Nanobody substitutions at the surface of a DUF2795 domain

The target is a DUF2795 domain-containing protein, of which the sequence here may represent a single domain. Its site is a largely acidic surface built from helices and adjoining strands and loops.

Target sequence: MPEVKLSRIEAVFADLEYPVTTDQAAAELEDTTLLLADGERNLGALIERSGSDRFESAADLKSELHNVLPREAVGEPYQSEGEG

Starting nanobody (VHH): EVQLVESGGGVVQPGGSLRLSCAASGFPIRYRRMYWYRQAAGIERELIASISSKGSIEYVDSVKGRFTISRDNSENTMYLQMNSLRAEDTGLYYCAKLAPGAVFRRGRPPLDSLVWGQGTLVTVSS

All structures and substitution effects described here are computed predictions, not measurements. Numbering is sequential along each chain, not by an antibody scheme, and residues belong to the binder unless marked as the target's.

At the start, Y31 of CDR1 rests against target D23, Q24 and A27. R32, R33, K54 and K97 form salt bridges with target carboxylates, and CDR3 runs across target E40, R41, N42, A45, E48 and R49. Each design is made from the running best, initially the starting nanobody, and its substitutions carry forward only if it does better.

The first design combines Y31→F in CDR1 with F104→Y in CDR3, and predicted binding is essentially unchanged. F31 keeps the packing on target D23, Q24 and A27, which suggests that the tyrosine hydroxyl is dispensable. Y104 trades contact with target M1 for target T33 and R41, retaining its backbone hydrogen bond to target E40. Neither substitution is kept.

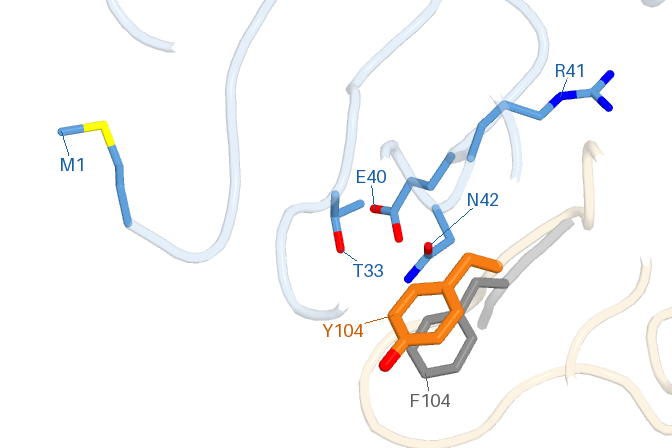
F104→Y, with the old side chain in gray, the new in orange, and target M1, T33, E40, R41 and N42 in blue. The close-ups each come from a single predicted structure, whose polar contacts are dashed; some don't hold up in repeat predictions, and the text doesn't count them.

Y31→P with F104→L is predicted to impair binding. Proline loses target Q24, and the neighboring P28 and R32 both let go of target D23. L104 packs along the target strand from E40 to N42, and new polar contacts appear elsewhere. Proline may distort CDR1, although the two substitutions cannot be judged separately.

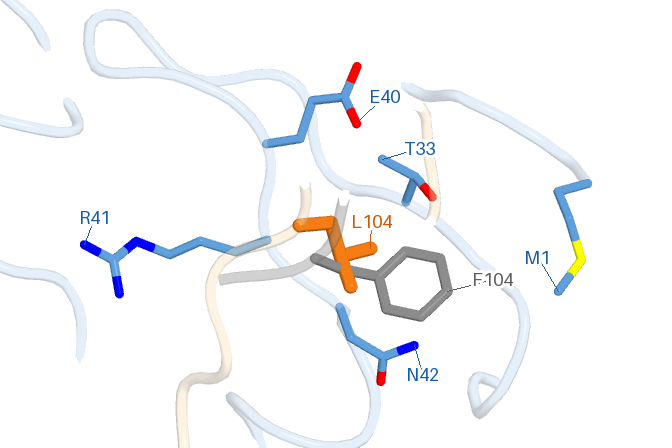
F104→L beside target M1, T33, E40, R41 and N42.

With Y31→G alone, predicted affinity falls sharply. The nanobody can no longer be placed reliably on the target, so there are no new contacts to interpret. Glycine removes the ring that covers target D23, Q24 and A27 and makes the backbone more flexible, and either change could matter.

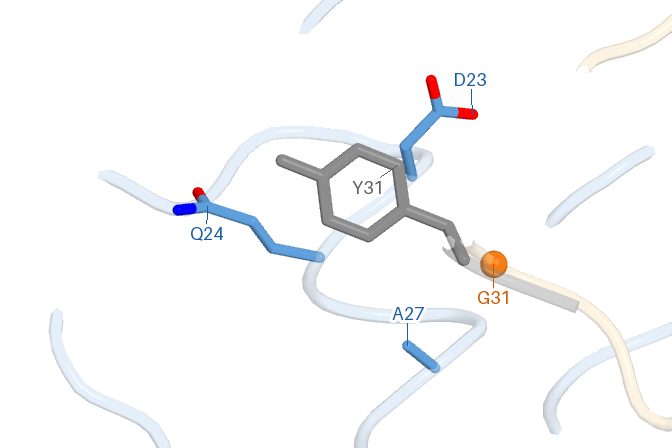
Y31→G with target D23, Q24 and A27.

P110→L, in CDR3, strengthens the modelled interaction and gives a new running best. Neither proline nor leucine makes lasting contact with the target, and S53 in CDR2 actually loses its packing on target A27. The contacts do not explain the gain, though an effect on loop shape is possible.

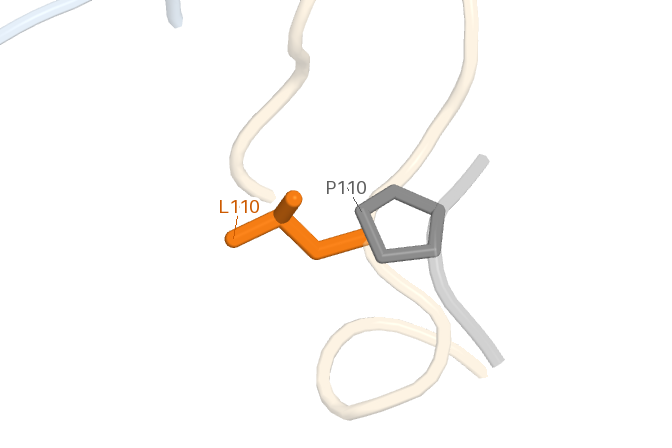
P110→L, with no target residue near enough to be drawn.

Next comes P100→Y in CDR3, and the modelled interaction gets much weaker. Proline lies against target E48 and R49. Tyrosine keeps only the latter and reaches out to hydrogen bond with the backbone of target V68, while G101 loses its backbone bond to target A45. The compact, rigid proline probably holds this turn against the helix.

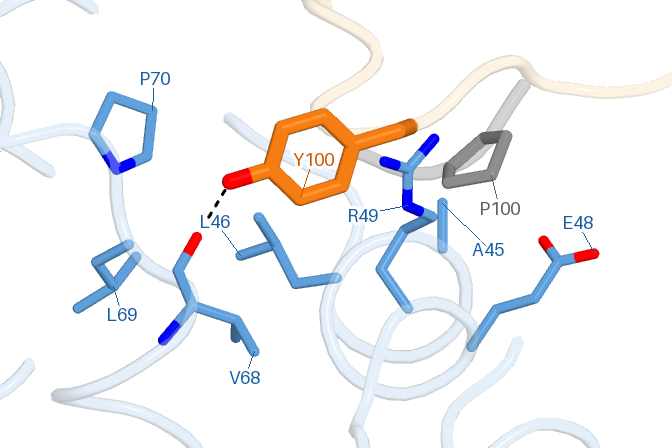
P100→Y near target A45, E48, R49 and V68.

Pairing R33→L in CDR1 with L98→Y in CDR3 brings a large fall in predicted affinity. L33 preserves the backbone hydrogen bond to target E30 but cannot replace the salt bridge to target D31, which K54 now engages instead. Y98 packs on target N42 and A45, as leucine does. The lost charge is a plausible cause, but the added bulk at 98 may contribute.

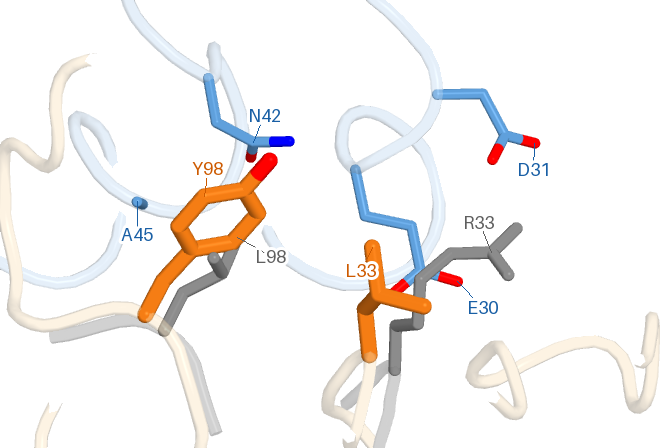
L98→Y and R33→L with target E30, D31, N42 and A45.

V103→A and R105→Y, both in CDR3, are together predicted to improve binding. Valine packs on target R41, whereas alanine only grazes target E40 and R41. Position 105 has marginal contact with target E40 before and after. No new contact accounts for the gain, and neither substitution can be credited alone. Both join L110 in the running best.

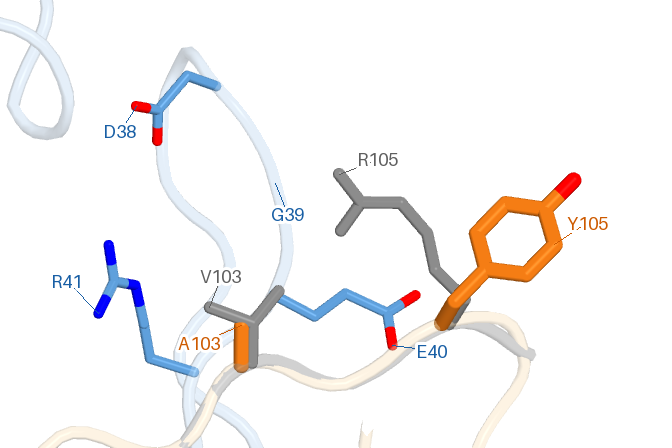
V103→A and R105→Y beside target D38, G39, E40 and R41.

R33→A weakens the modelled interaction. Alanine keeps the backbone bond to target E30 and packs against that residue, but the salt bridge to target D31 disappears, as does the one from K54 to target E30. New uncharged contacts from S53 and K54 do not compensate. With position 33 changed alone, the result suggests that this acidic patch favors a positive partner.

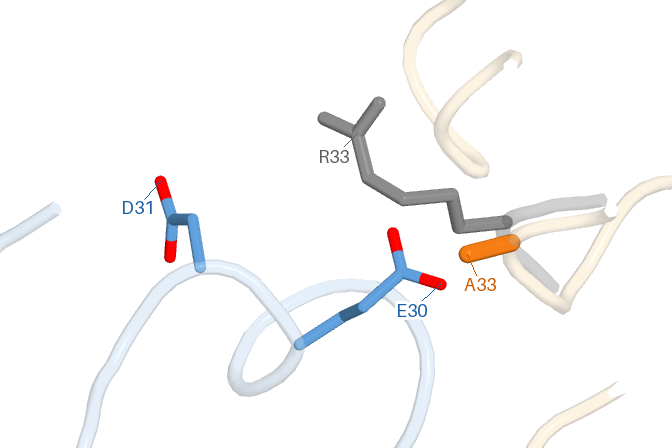
R33→A facing target E30 and D31.

Y31→R is predicted to impair binding severely. Arginine still touches target D23 and A27 but misses target Q24, and K54 loses its salt bridge to target E30. Even beside an aspartate, the new arginine forms no salt bridge. An acidic surface does not welcome positive charge everywhere, and this spot seems to prefer a flat ring.

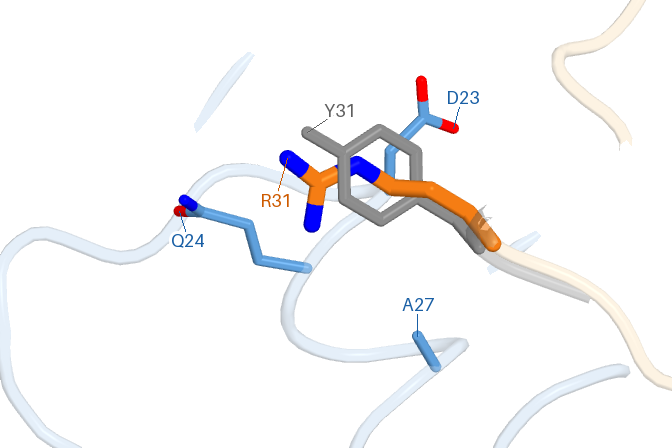
Y31→R against target D23, Q24 and A27.

When P100→V is combined with G101→Y in CDR3, predicted affinity drops steeply. Valine loses target E48. Y101 finds target L46, V68 and P70 but gives up glycine's backbone hydrogen bonds to target R41 and A45, while Y31 and K54 also lose contacts. A close approach by the backbone appears to be worth more here than extra side-chain packing.

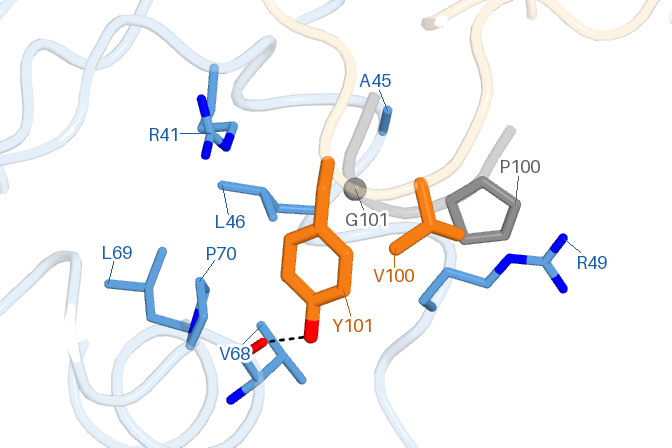
G101→Y and P100→V among target R41, A45, L46, R49, V68 and P70.

A design carrying A99→F and G107→K, both in CDR3, has a weaker modelled interaction. Phenylalanine only brushes target A45, just as alanine does. Position 107 stays peripheral, skimming target E3 and E40 in place of target M1 and E40. Such faint contacts leave the loss unexplained.

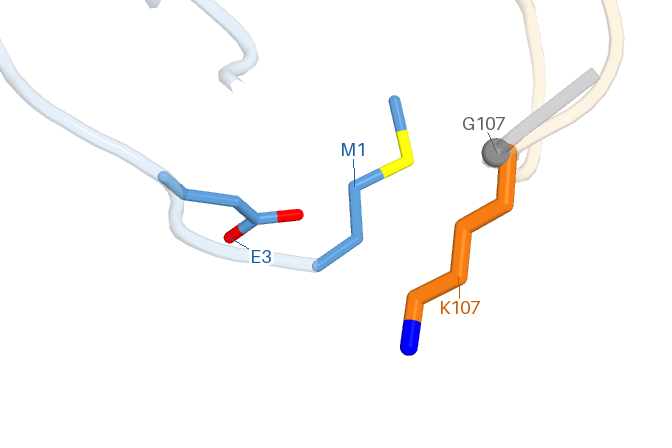
G107→K near target M1 and E3.

R33→P lowers predicted affinity. Proline packs on target E30, but both the backbone hydrogen bond to that residue and the salt bridge to target D31 are gone, consistent with proline having neither an amide hydrogen nor a charge. K54 also loses its salt bridge. As with leucine and alanine, the missing arginine charge is a likely factor.

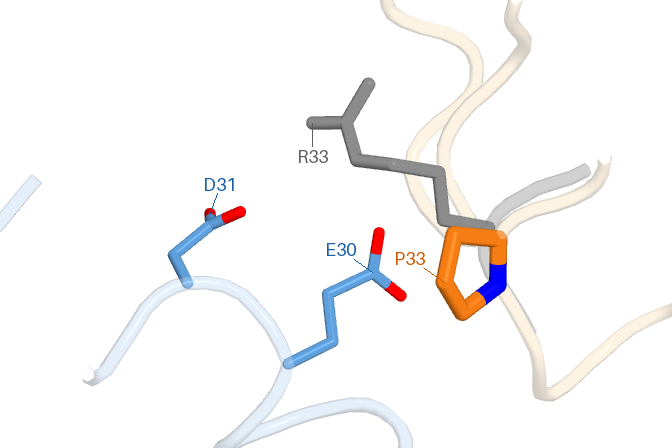
R33→P facing target E30 and D31.

With Y31→V and G107→H together, the modelled interaction gets far weaker. The short, branched valine reaches target D23 and A27 but not target Q24, while histidine adds packing on target E3. The earlier single substitutions at 31 point toward the missing ring, although an effect of histidine cannot be excluded.

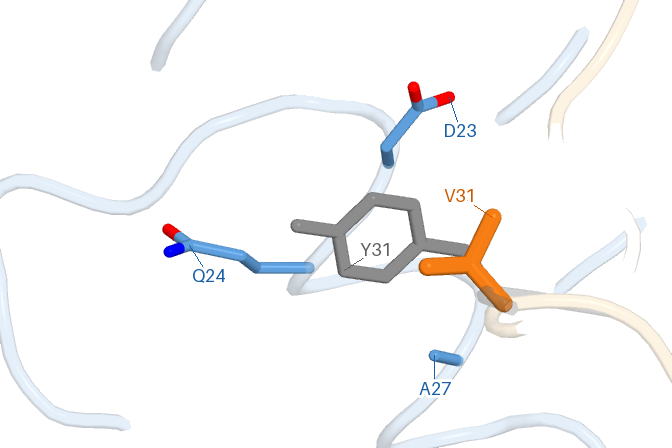
Y31→V against target D23, Q24 and A27.

R106→K in CDR3 leaves predicted affinity about where it is. Both side chains are long and positive, and either residue makes only glancing contact with target E40. Arginine's guanidinium group seems to have no special role here, and the running best retains R106.

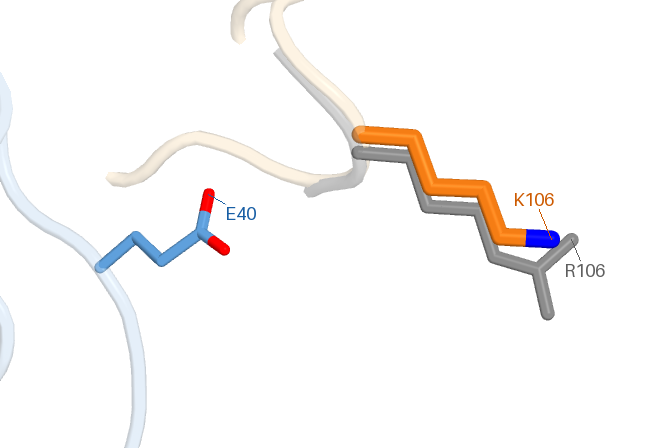
R106→K beside target E40.

Predicted affinity falls a long way with Y31→N. Asparagine holds on to target D23 alone, and K54 loses both its hydrogen bond to target A27 and its salt bridge to target E30. A small polar amide apparently cannot cover the helix as an aromatic ring does, and the disturbance extends into CDR2.

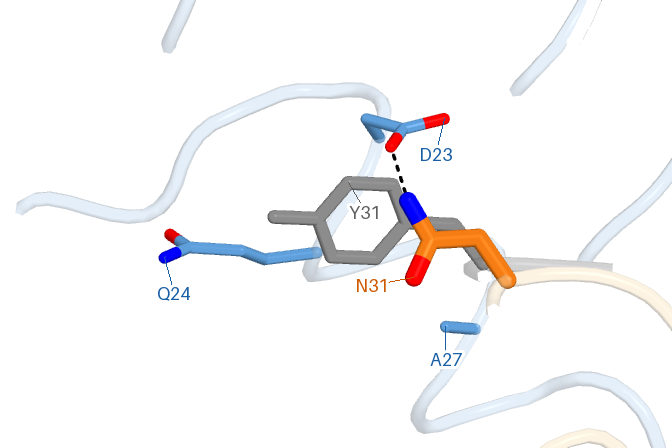
Y31→N with target D23, Q24 and A27.

R32→P in CDR1, together with A103→R in CDR3, is predicted to impair binding greatly. R32 forms salt bridges with target D23 and E48, whereas proline merely grazes target E30. R103 packs on target R41, bringing like charges together, and K54 again loses target A27 and E30. Lost attraction and added repulsion could both contribute.

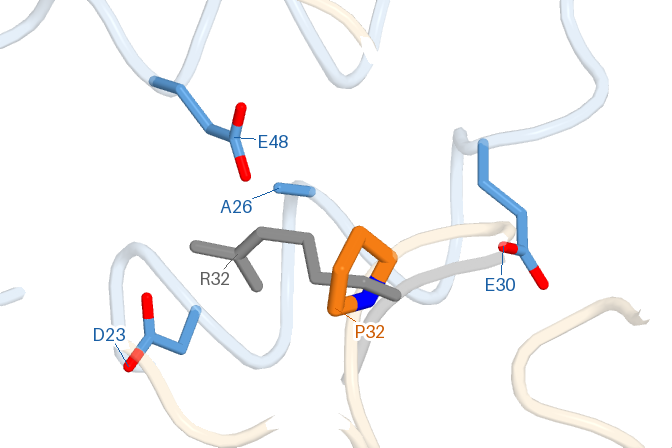
R32→P among target D23, A26, E30 and E48.

With F104→T, predicted affinity rises, and this design becomes the running best. Threonine gives up phenylalanine's packing on target N42 but keeps the backbone bond to target E40, adding packing and a further hydrogen bond to that glutamate. P28 also regains target D23. A short side chain bearing a hydroxyl seems well matched to the nearby carboxylate.

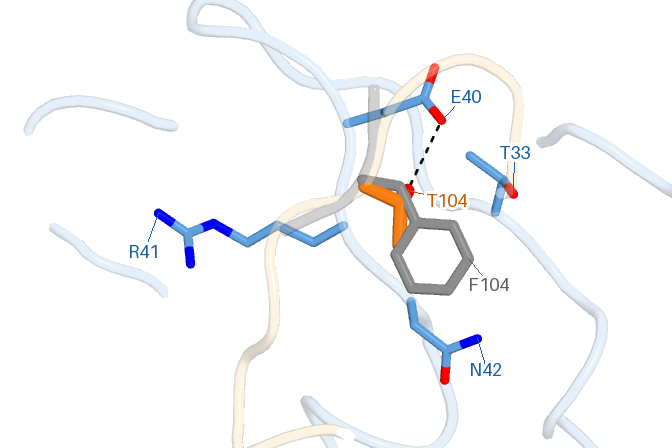
F104→T beside target T33, E40, R41 and N42.

L98→D makes no appreciable difference to predicted binding. Leucine's packing on target N42 and A45 gives way to faint contact with these and target E48. T104 shifts its packing from target E40 to target N42, and G107 loses a backbone bond to target E40. Tolerance of so different a residue suggests that leucine contributes little, but the substitution is not kept.

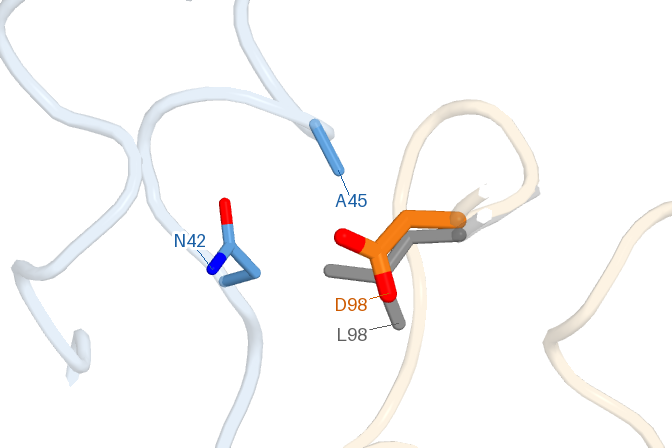
L98→D near target N42 and A45.

T104→Y makes the modelled interaction weaker. Tyrosine keeps the backbone bond and packing with target E40, but its other hydrogen bond goes to target N42 instead. R106 and G107 both lose backbone bonds to target E40. The smaller threonine probably lets the loop gather around this glutamate, and it stays.

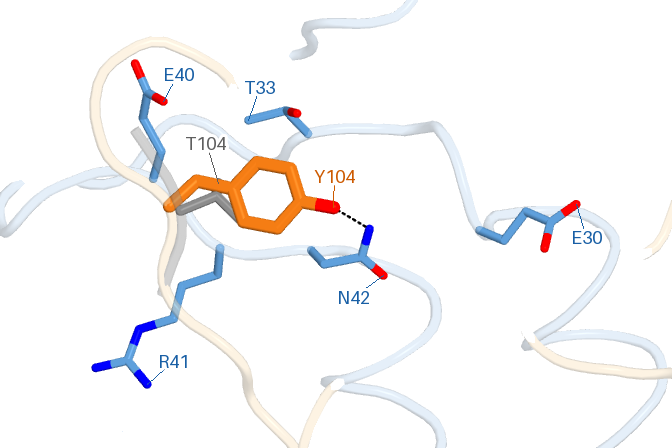
T104→Y with target E30, T33, E40, R41 and N42.

The best design overall carries V103→A, F104→T, R105→Y and P110→L. It is predicted to bind far better than the starting nanobody, and its interface is modelled with confidence.

Final sequence: EVQLVESGGGVVQPGGSLRLSCAASGFPIRYRRMYWYRQAAGIERELIASISSKGSIEYVDSVKGRFTISRDNSENTMYLQMNSLRAEDTGLYYCAKLAPGAATYRGRPLLDSLVWGQGTLVTVSS

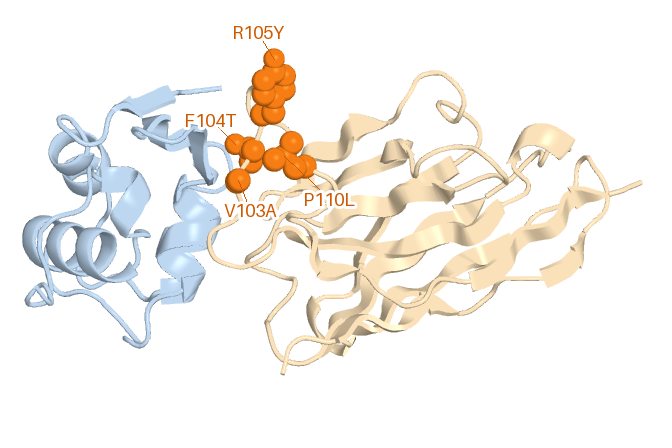
The final complex, with the target in pale blue, the binder in pale orange and the substituted side chains as orange spheres.

Against this target, the predictions favor an aromatic ring at 31, tyrosine or probably phenylalanine, lying across target D23, Q24 and A27. They favor arginine at 33 for target D31 and, on the evidence of a paired substitution, at 32 for target D23 and E48. K54 and K97 supply further salt bridges, though neither is varied.

In CDR3, the predictions favor a compact P100 and G101 turn that brings the backbone up to target R41 and A45, and threonine at 104, which shares target E40 with the backbones of R106 and G107. L110 and the A103 and Y105 pair help for reasons the contacts do not show, while 98 tolerates aspartate and 106 lysine. The predictions argue against removing the ring at 31, placing proline at 31 to 33, stripping the CDR1 arginines, crowding the turn at 100 and 101 and, less certainly, setting a positive charge beside target R41.